Nanobody edits against a bacterial MaoC-like domain-containing protein

The starting design was a 123-residue nanobody (VHH), modelled with its CDR2 and CDR3 loops resting on helices and loops of the target, a bacterial MaoC-like domain-containing protein.

Target sequence: MARTFQVGDTFTHVRQCDRLRPVYYAGASGDYNPIHIDPEVGKLAGFDGVILQGLCTLGWAVEAVAVFVGDPGLVRRVRVRFSRPVLPEDTVTFQGRVTAIADGRLSTEVTATNQRGEPVLRGAVVETSLG

Starting design: EVQLVESGGGVVQPGRSLRLSCAASGFTSKYDVYHWVRQAPGKGLEWIGNIYPTGFALYNPSLKSLVTISRDDSTNTLYLQMNSLRAEDTAIYYCARDNFGGGGNNPEYFESWGKGTLVTVSS

Predicted complex (target, then binder):
Amino acid sequence: MARTFQVGDTFTHVRQCDRLRPVYYAGASGDYNPIHIDPEVGKLAGFDGVILQGLCTLGWAVEAVAVFVGDPGLVRRVRVRFSRPVLPEDTVTFQGRVTAIADGRLSTEVTATNQRGEPVLRGAVVETSLG
Amino acid sequence: EVQLVESGGGVVQPGRSLRLSCAASGFTSKYDVYHWVRQAPGKGLEWIGNIYPTGFALYNPSLKSLVTISRDDSTNTLYLQMNSLRAEDTAIYYCARDNFGGGGNNPEYFESWGKGTLVTVSS
């Protein structure tokens, strides 16, 4: 489908880290770092239990853009800055804004906050092809 | 912005111990997680381990028996203690701040790297 994009276009994408998401993601990704699996390791590290793999959170930010542009195959580059880990039961709201359109490419800045208003991403820049 | 400066490198005989330091300055936070990473000549980056604000450390399983990571919050300094050094431990040793504040061991997620300190293990 032909989409028309403009600088300043915005979108919102929401994902929840259900209680067992780090376990499912470990199985899917192979990332079995104990900080994601064993609640006692998480507590020793200073958290209330396990934390979600950062790559899962990055994947959600990319998903937000892929849904917005209509095709995940258009994603070309991703750069991300994280602020804090996502915890089980957190709801993360991703907010995107088109910042540039040039040379057949669309650039989007994505930010993310949890349900407590705390930044999870300080920013991600996702570049997609337009065609 | 955080600045990280490693020190303590040099030439050391096999079987000996060496302690590296990493001084952190600038914009730090209570959530800061720091990593030690090394790069042997002609090799890629190898993650050694990290340390959380609580003082709890995780290690690369292949190096766990040889290294200890610690931190001194009063001086904003982290340490890498290496024991029973071997020629294969010759590398440039870097410290880096975790971009994620408690994430995994993937160097692509680290921000603010030091310049590194060279350790040479030889007779």
């Amino acid at each position: 489908m032909a989409r028309t994009f403009q600088v300043g276009d915005t979108f919102t994408h929401v994902r929840q880290c259900d209680r067992l998401r780090p376990v499912y993601y470990a199985g899917a990704s192979g990332d079995y770092n104990p900080i994601h699996i064993d609640p006692e390791v998480g507590k020793l590290a200073g958290f209330d239990g396990v934390i979600l793999q950062g790559l899962c959170t990055l994947g959600w930010a990319v998903e937000a853009v892929a849904v917005f542009v209509g095709d995940p195959g258009l994603v070309r580059r991703v750069r991300v800055r994280f602020s804090r880990p996502v915890l089980p039961e957190d709801t993360v709201t991703f907010q995107g804004r088109v910042t540039a359109i040039a040379d057949g490419r669309l650039s989007t800045e994505v930010t993310a906050t949890n349900q407590r208003g705390e930044p999870v991403l300080r920013g991600a820049v996702v570049e997609t092809s337009l065609g | 912005e955080v600045q990280l400066v490693e020190s303590g490198g040099g030439v050391v005989q096999p079987g000996r111990s060496l302690r590296l330091s990493c001084a952190a300055s600038g914009f730090t936070s209570k959530y800061d997680v720091y990593h030690w990473v090394r790069q042997a000549p002609g090799k890629g980056l190898e993650w050694i381990g990290n340390i959380y604000p609580t003082g709890f450390a995780l290690y690369n399983p292949s190096l766990k028996s040889l290294v200890t990571i610690s931190r001194d919050d009063s001086t904003n300094t982290l340490y890498l203690q290496m024991n029973s050094l071997r020629a294969e431990d010759t590398a440039i040793y870097y410290c880096a701040r975790d971009n994620f504040g408690g994430g995994g061991n993937n160097p692509e997620y680290f921000e603010s790297w030091g310049k590194g300190t060279l350790v040479t293990v030889s007779s």

In CDR2, Tyr52, Thr54 and Phe56 covered a hydrophobic patch formed by target Val41, Leu44, Ala45 and Phe47. In CDR3, Asn99 hydrogen-bonded to the backbone of target Phe82, Phe100 lay against target Arg84 and Pro85, Tyr109 met target Leu55, and Glu111 formed a salt bridge with target Arg122. Numbering is sequential along each chain and follows no antibody scheme.

All structures and effects on binding were computed, not measured. Each candidate was made from, and compared with, the best design up to that point, called the template.

The N99Q/G101A/G104F candidate was assessed, and the edits were predicted to be inconsequential. Gln99 lost the hydrogen bond to target Phe82, while Ala101 gained packing against target Phe47. Phe104, like the glycine before it, only grazed target Asn33. Loss and gain may have cancelled, and the template stayed.

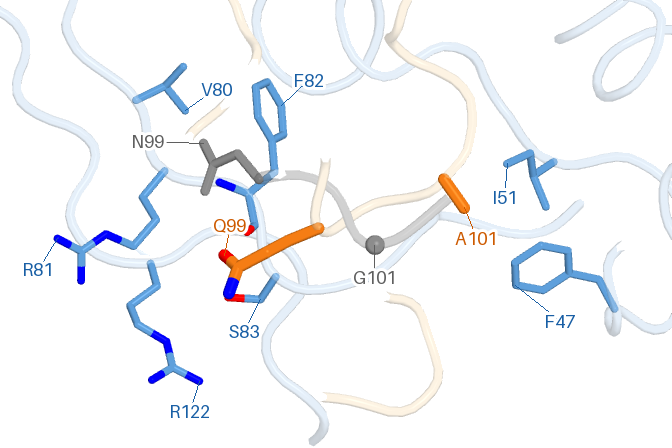
N99Q and G101A near target Phe47 and Phe82, with old side chains gray, new ones orange and target residues blue. Throughout, dashed lines are the polar contacts of just the one model drawn; a bond that most other predictions lack is treated as absent in the text.

The predicted outcome of Y52V was a large loss of binding. Tyr52 had rested on target Ala45 and Phe47, and with valine the binder could not be placed reliably. Valine is hydrophobic too, but probably too short to replace the ring's broad contact.

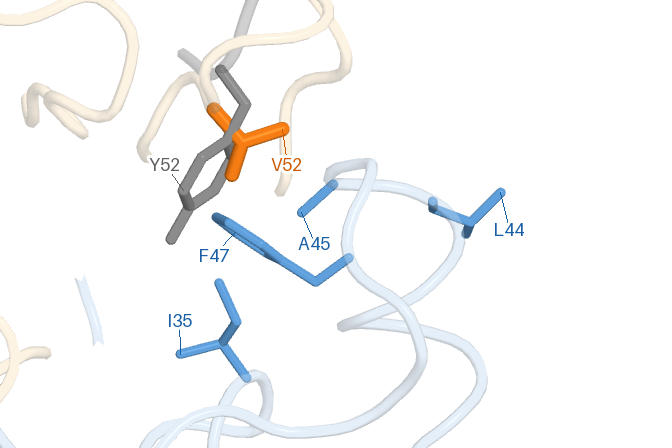
Y52V beside target Ile35, Leu44, Ala45 and Phe47.

Y52R/F56E/Y109M yielded a far looser predicted binder, with no dependable pose. It removed both aromatic rings from the patch around target Ala45 and another from target Leu55. Charges on a nonpolar surface are a plausible cause, since burying them costs hydration, but the edits were not separated.

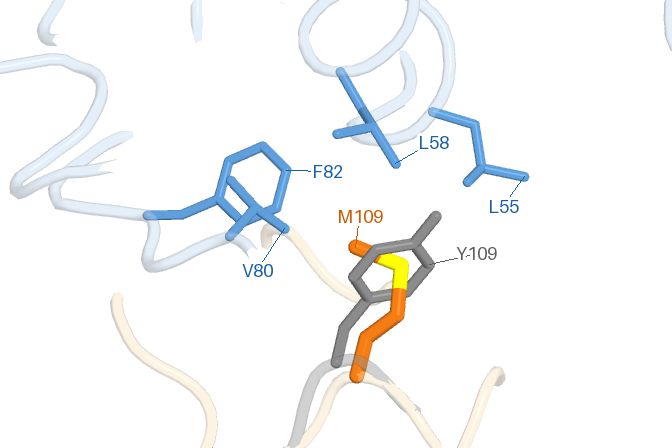
Y109M near target Leu55, Val80 and Phe82, with the candidate laid onto the template's pose.

When N99W was applied, modelled binding to the target strengthened. Trp99 kept the hydrogen bond and packing that asparagine had made with target Phe82, and also reached target Arg122. The indole offers a hydrogen-bond donor on a much larger surface, which may explain the gain. This candidate became the template.

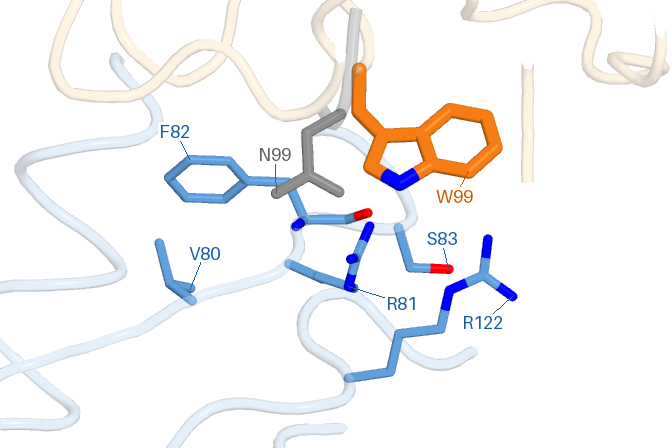
N99W beside target Phe82, Ser83 and Arg122.

For S29D, the computed verdict was beneficial. Neither serine nor aspartate at this CDR1 position made a lasting contact with the target, so the contacts do not explain the result. The edit joined N99W in the template.

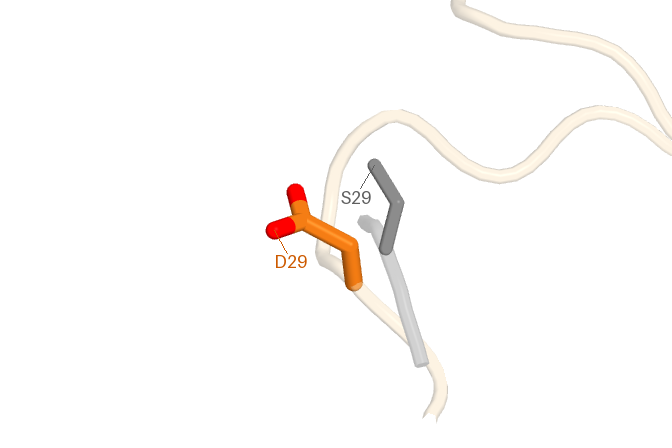
S29D, with no target residue near enough to be drawn.

The outcome of W99N/G101T/N105L was a loss of predicted binding. Trp99 had lain against target Phe82, Ser83 and Arg122, whereas Asn99 hydrogen-bonded to the backbone of target Val80. Thr101 and Leu105 found target Pro85 and Asn33, respectively, but the binder shifted and its Gly102 lost backbone hydrogen bonds to target Gly54 and Leu55. The new contacts apparently did not repay the losses.

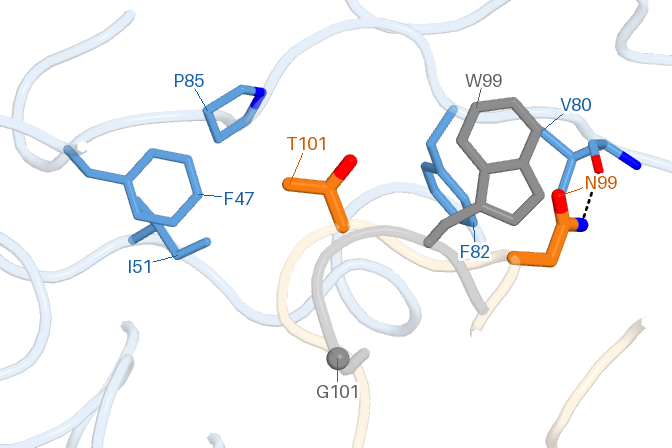
W99N and G101T near target Val80, Phe82 and Pro85, with the old binder laid onto the new pose.

G101T alone yielded a looser binder in the prediction. Gly101 had made no stable contact, and threonine only brushed target His36 and Ile51. The pose moved, bringing binder Leu58 onto target Val41 and taking binder Tyr109 off target Val80. A branched side chain may have restricted a loop shape that glycine allowed.

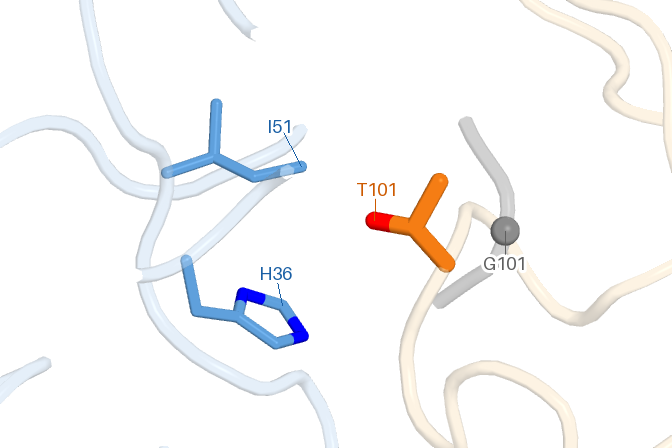
G101T beside target His36 and Ile51.

With T54D/F100T/G103L applied, binding was expected to weaken sharply, and no reliable pose emerged. Thr54 had hydrogen-bonded to the backbone of target Leu44, Phe100 had spread over a surface including target Phe47, Phe82 and Pro85, and Gly103 had skimmed target Leu55 and Phe82. Added charge, lost packing or new bulk could each have contributed.

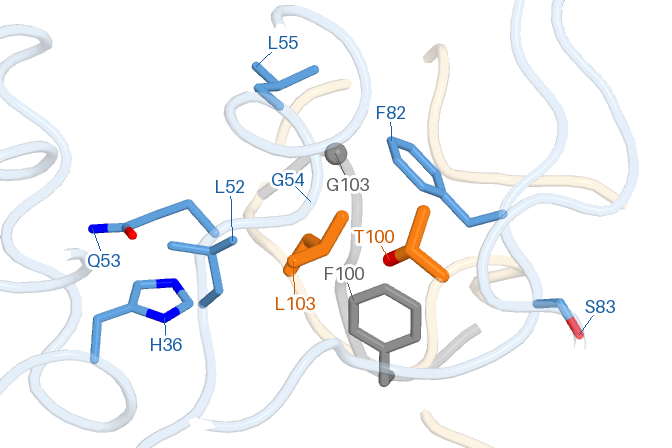
F100T and G103L near target Gly54, Leu55 and Phe82, with the candidate laid onto the template's pose.

The computed verdict on F56H was strongly detrimental. Phe56 had covered target Val41, Leu44 and Ala45, and the histidine candidate found no convincing placement. Histidine keeps a flat ring but is smaller and more polar, which suggests that this aliphatic patch needs a hydrophobic partner.

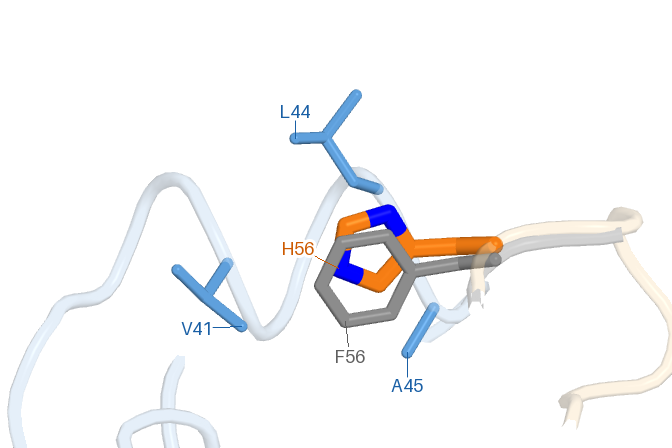
F56H against target Val41, Leu44 and Ala45.

The modelled outcome of G103S was a loss of binding. Glycine's faint contact with target Leu55 and Phe82 disappeared, and serine made no lasting replacement. Binder Tyr31 also came off target Arg84, and binder Tyr109 off target Val80, so the cost may have arisen elsewhere in the interface.

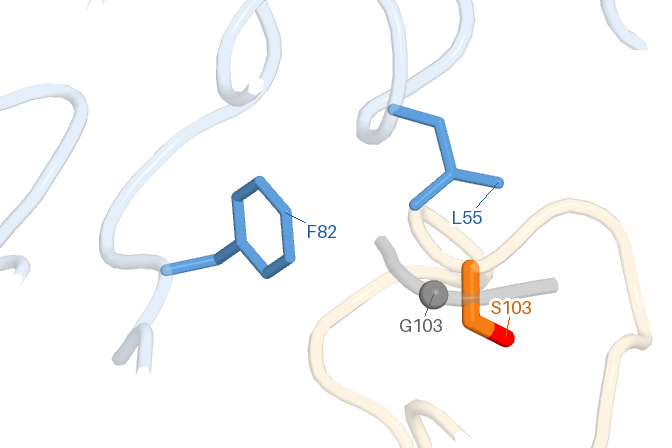
G103S near target Leu55 and Phe82.

F100A/G103S/N105L yielded a tighter predicted binder. Of the broad contact made by Phe100, alanine kept only target Phe47. Ser103 held no contact, and Leu105 settled on target Asn33, which asparagine had not engaged. In a shifted pose, binder Trp99 hydrogen-bonded to the backbone of target Ser83 and binder Leu58 met target Pro34. Against that, binder Gly102 lost its backbone bonds to target Gly54 and Leu55, binder Tyr109 left target Leu55, and binder Lys30 approached the likewise positive target Arg84. Since G103S alone had hurt, the gain presumably depended on one or both of its companions. All three edits entered the template.

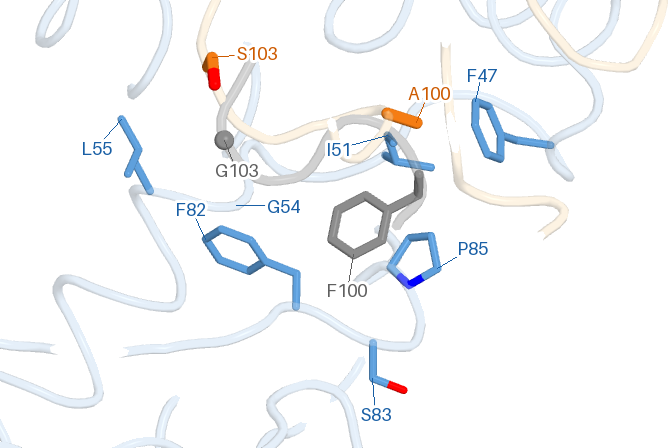
F100A and G103S near target Phe47, Gly54, Leu55 and Phe82.

When Y31M/Y52I/W99F was applied, predicted binding weakened greatly, leaving no trustworthy pose. Tyr31 had hydrogen-bonded to target Arg84 and packed around it, Tyr52 had covered target Ile35, Ala45 and Phe47, and Trp99 had lain on target Gly54, Phe82, Ser83 and Pro85. The replacements were hydrophobic but gave up aromatic surface and hydrogen-bonding groups, and the loss cannot be assigned to any one.

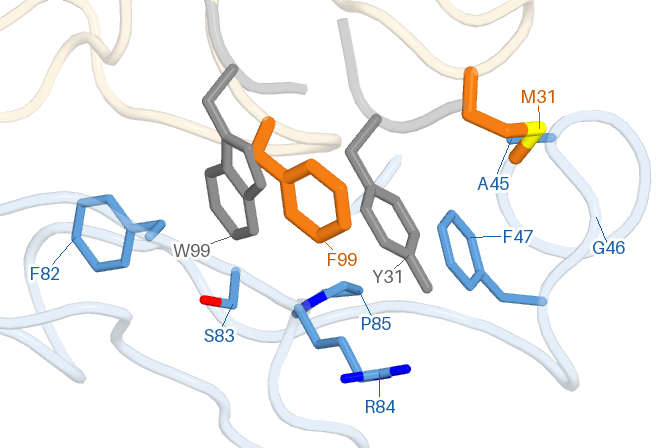
W99F and Y31M near target Phe47, Phe82, Arg84 and Pro85.

For D29F/W99N/G101L, the predicted verdict was strongly detrimental. Position 29 remained out of contact. Asn99 hydrogen-bonded to the backbone of target Val80, while Leu101 took over much of the surface tryptophan had covered and lost glycine's backbone bond to target Gly54. The pose changed and binder Tyr31 left target Phe47 and Arg84. New hydrogen bonds from binder Ser103 to target His36 and Gly54 apparently could not compensate.

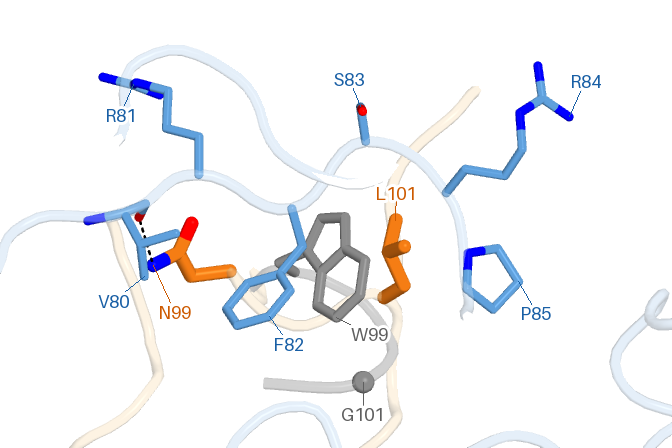
G101L and W99N along target Val80 to Pro85, with the old binder laid onto the new pose.

The outcome of G101T on this newer template was a loss of predicted binding. Threonine kept the backbone bond to target Gly54 and added contact with target Pro85, but binder Trp99 lost both that proline and its bond to target Ser83. The two binder side chains may have competed for the same space.

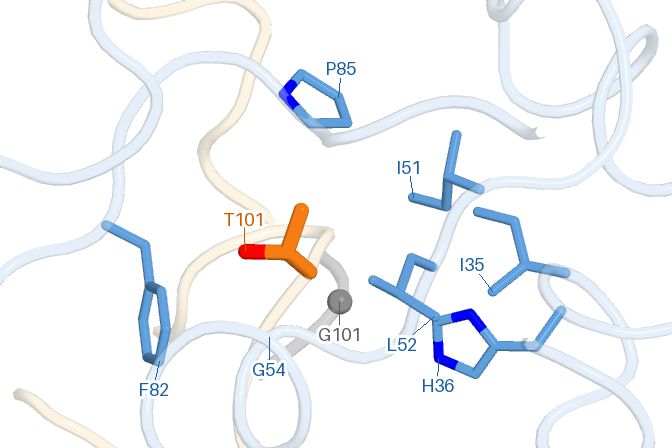
G101T near target Gly54, Phe82 and Pro85.

A100F, applied to this template, yielded a far looser modelled binder. The restored ring reached beyond target Phe47 to Ile51, Phe82, Arg84 and Pro85, yet binder Trp99 again lost its hold on target Ser83 and Pro85. This single reversal showed that alanine mattered in this background, probably by leaving room for the tryptophan.

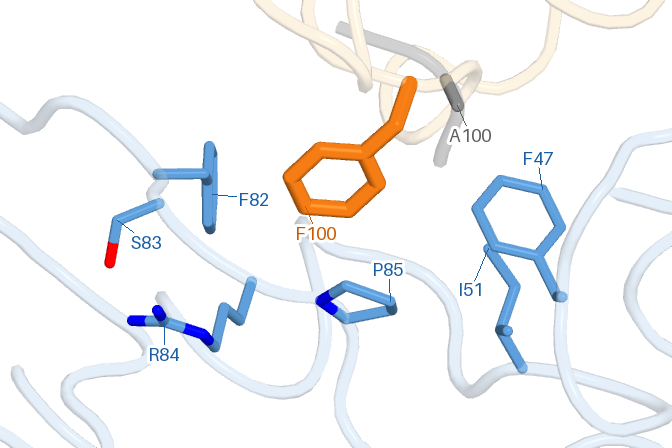
A100F among target Phe47, Ile51, Phe82, Arg84 and Pro85.

With W99N/G101L/L105N applied, binding was expected to weaken greatly. In a shifted pose, Asn99 traded tryptophan's packing for hydrogen bonds to the backbone of target Val80 and Phe82. Leu101 lay on target Phe82, Arg84 and Pro85 without glycine's bond to target Gly54. Binder position 105 let go of target Asn33, and binder Ala100 moved from target Phe47 to Phe82. Leucine again seemed a poor stand-in for the indole, though these edits were tested together.

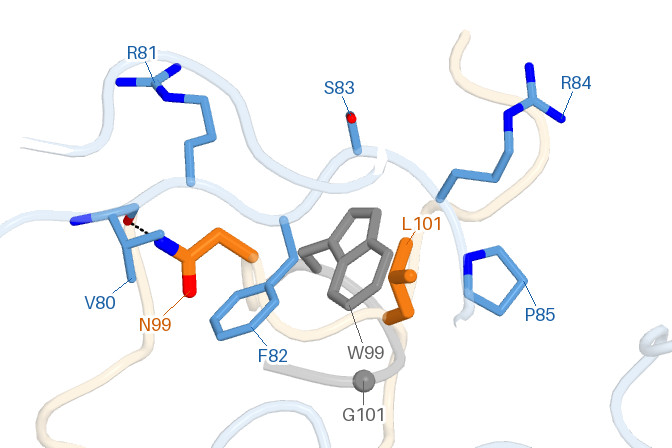
G101L and W99N near target Val80, Phe82, Arg84 and Pro85, with the old binder laid onto the new pose.

The best design overall carried S29D/N99W/F100A/G103S/N105L. It was predicted to bind far better than the starting design, with moderate confidence in its modelled interface.

Final design: EVQLVESGGGVVQPGRSLRLSCAASGFTDKYDVYHWVRQAPGKGLEWIGNIYPTGFALYNPSLKSLVTISRDDSTNTLYLQMNSLRAEDTAIYYCARDWAGGSGLNPEYFESWGKGTLVTVSS

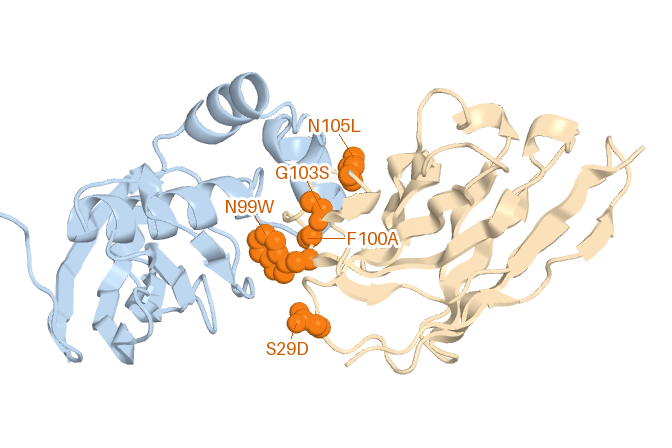
The whole final complex, with the target pale blue, the binder pale orange and side chains that differ from the start as orange spheres.

The predictions favor a binder that brings aromatic side chains to two neighbouring surfaces of this target. On the hydrophobic patch around target Val41, Leu44, Ala45 and Phe47, they favor binder Tyr52 and Phe56, with Thr54 bonding to the target backbone between them. A short side chain at 52 or a polar ring at 56 was enough to lose the pose. Along target Phe82 to Pro85, they favor binder Trp99, which combines broad packing with a hydrogen bond to the backbone. Binder Tyr31 covered the same stretch and binder Leu105 rested on target Asn33, although neither was tested alone.

Next to the tryptophan, the predictions favor small residues: alanine at binder position 100, in the company of Ser103 and Leu105, and glycine at 101, whose backbone bonds to target Gly54. They also favor binder Asp29, for no reason visible in the contacts. The things to avoid are shrinking the aromatic anchors, placing polar groups on the hydrophobic patch, and adding bulk at 100 or 101 that wins contacts of its own at the expense of Trp99.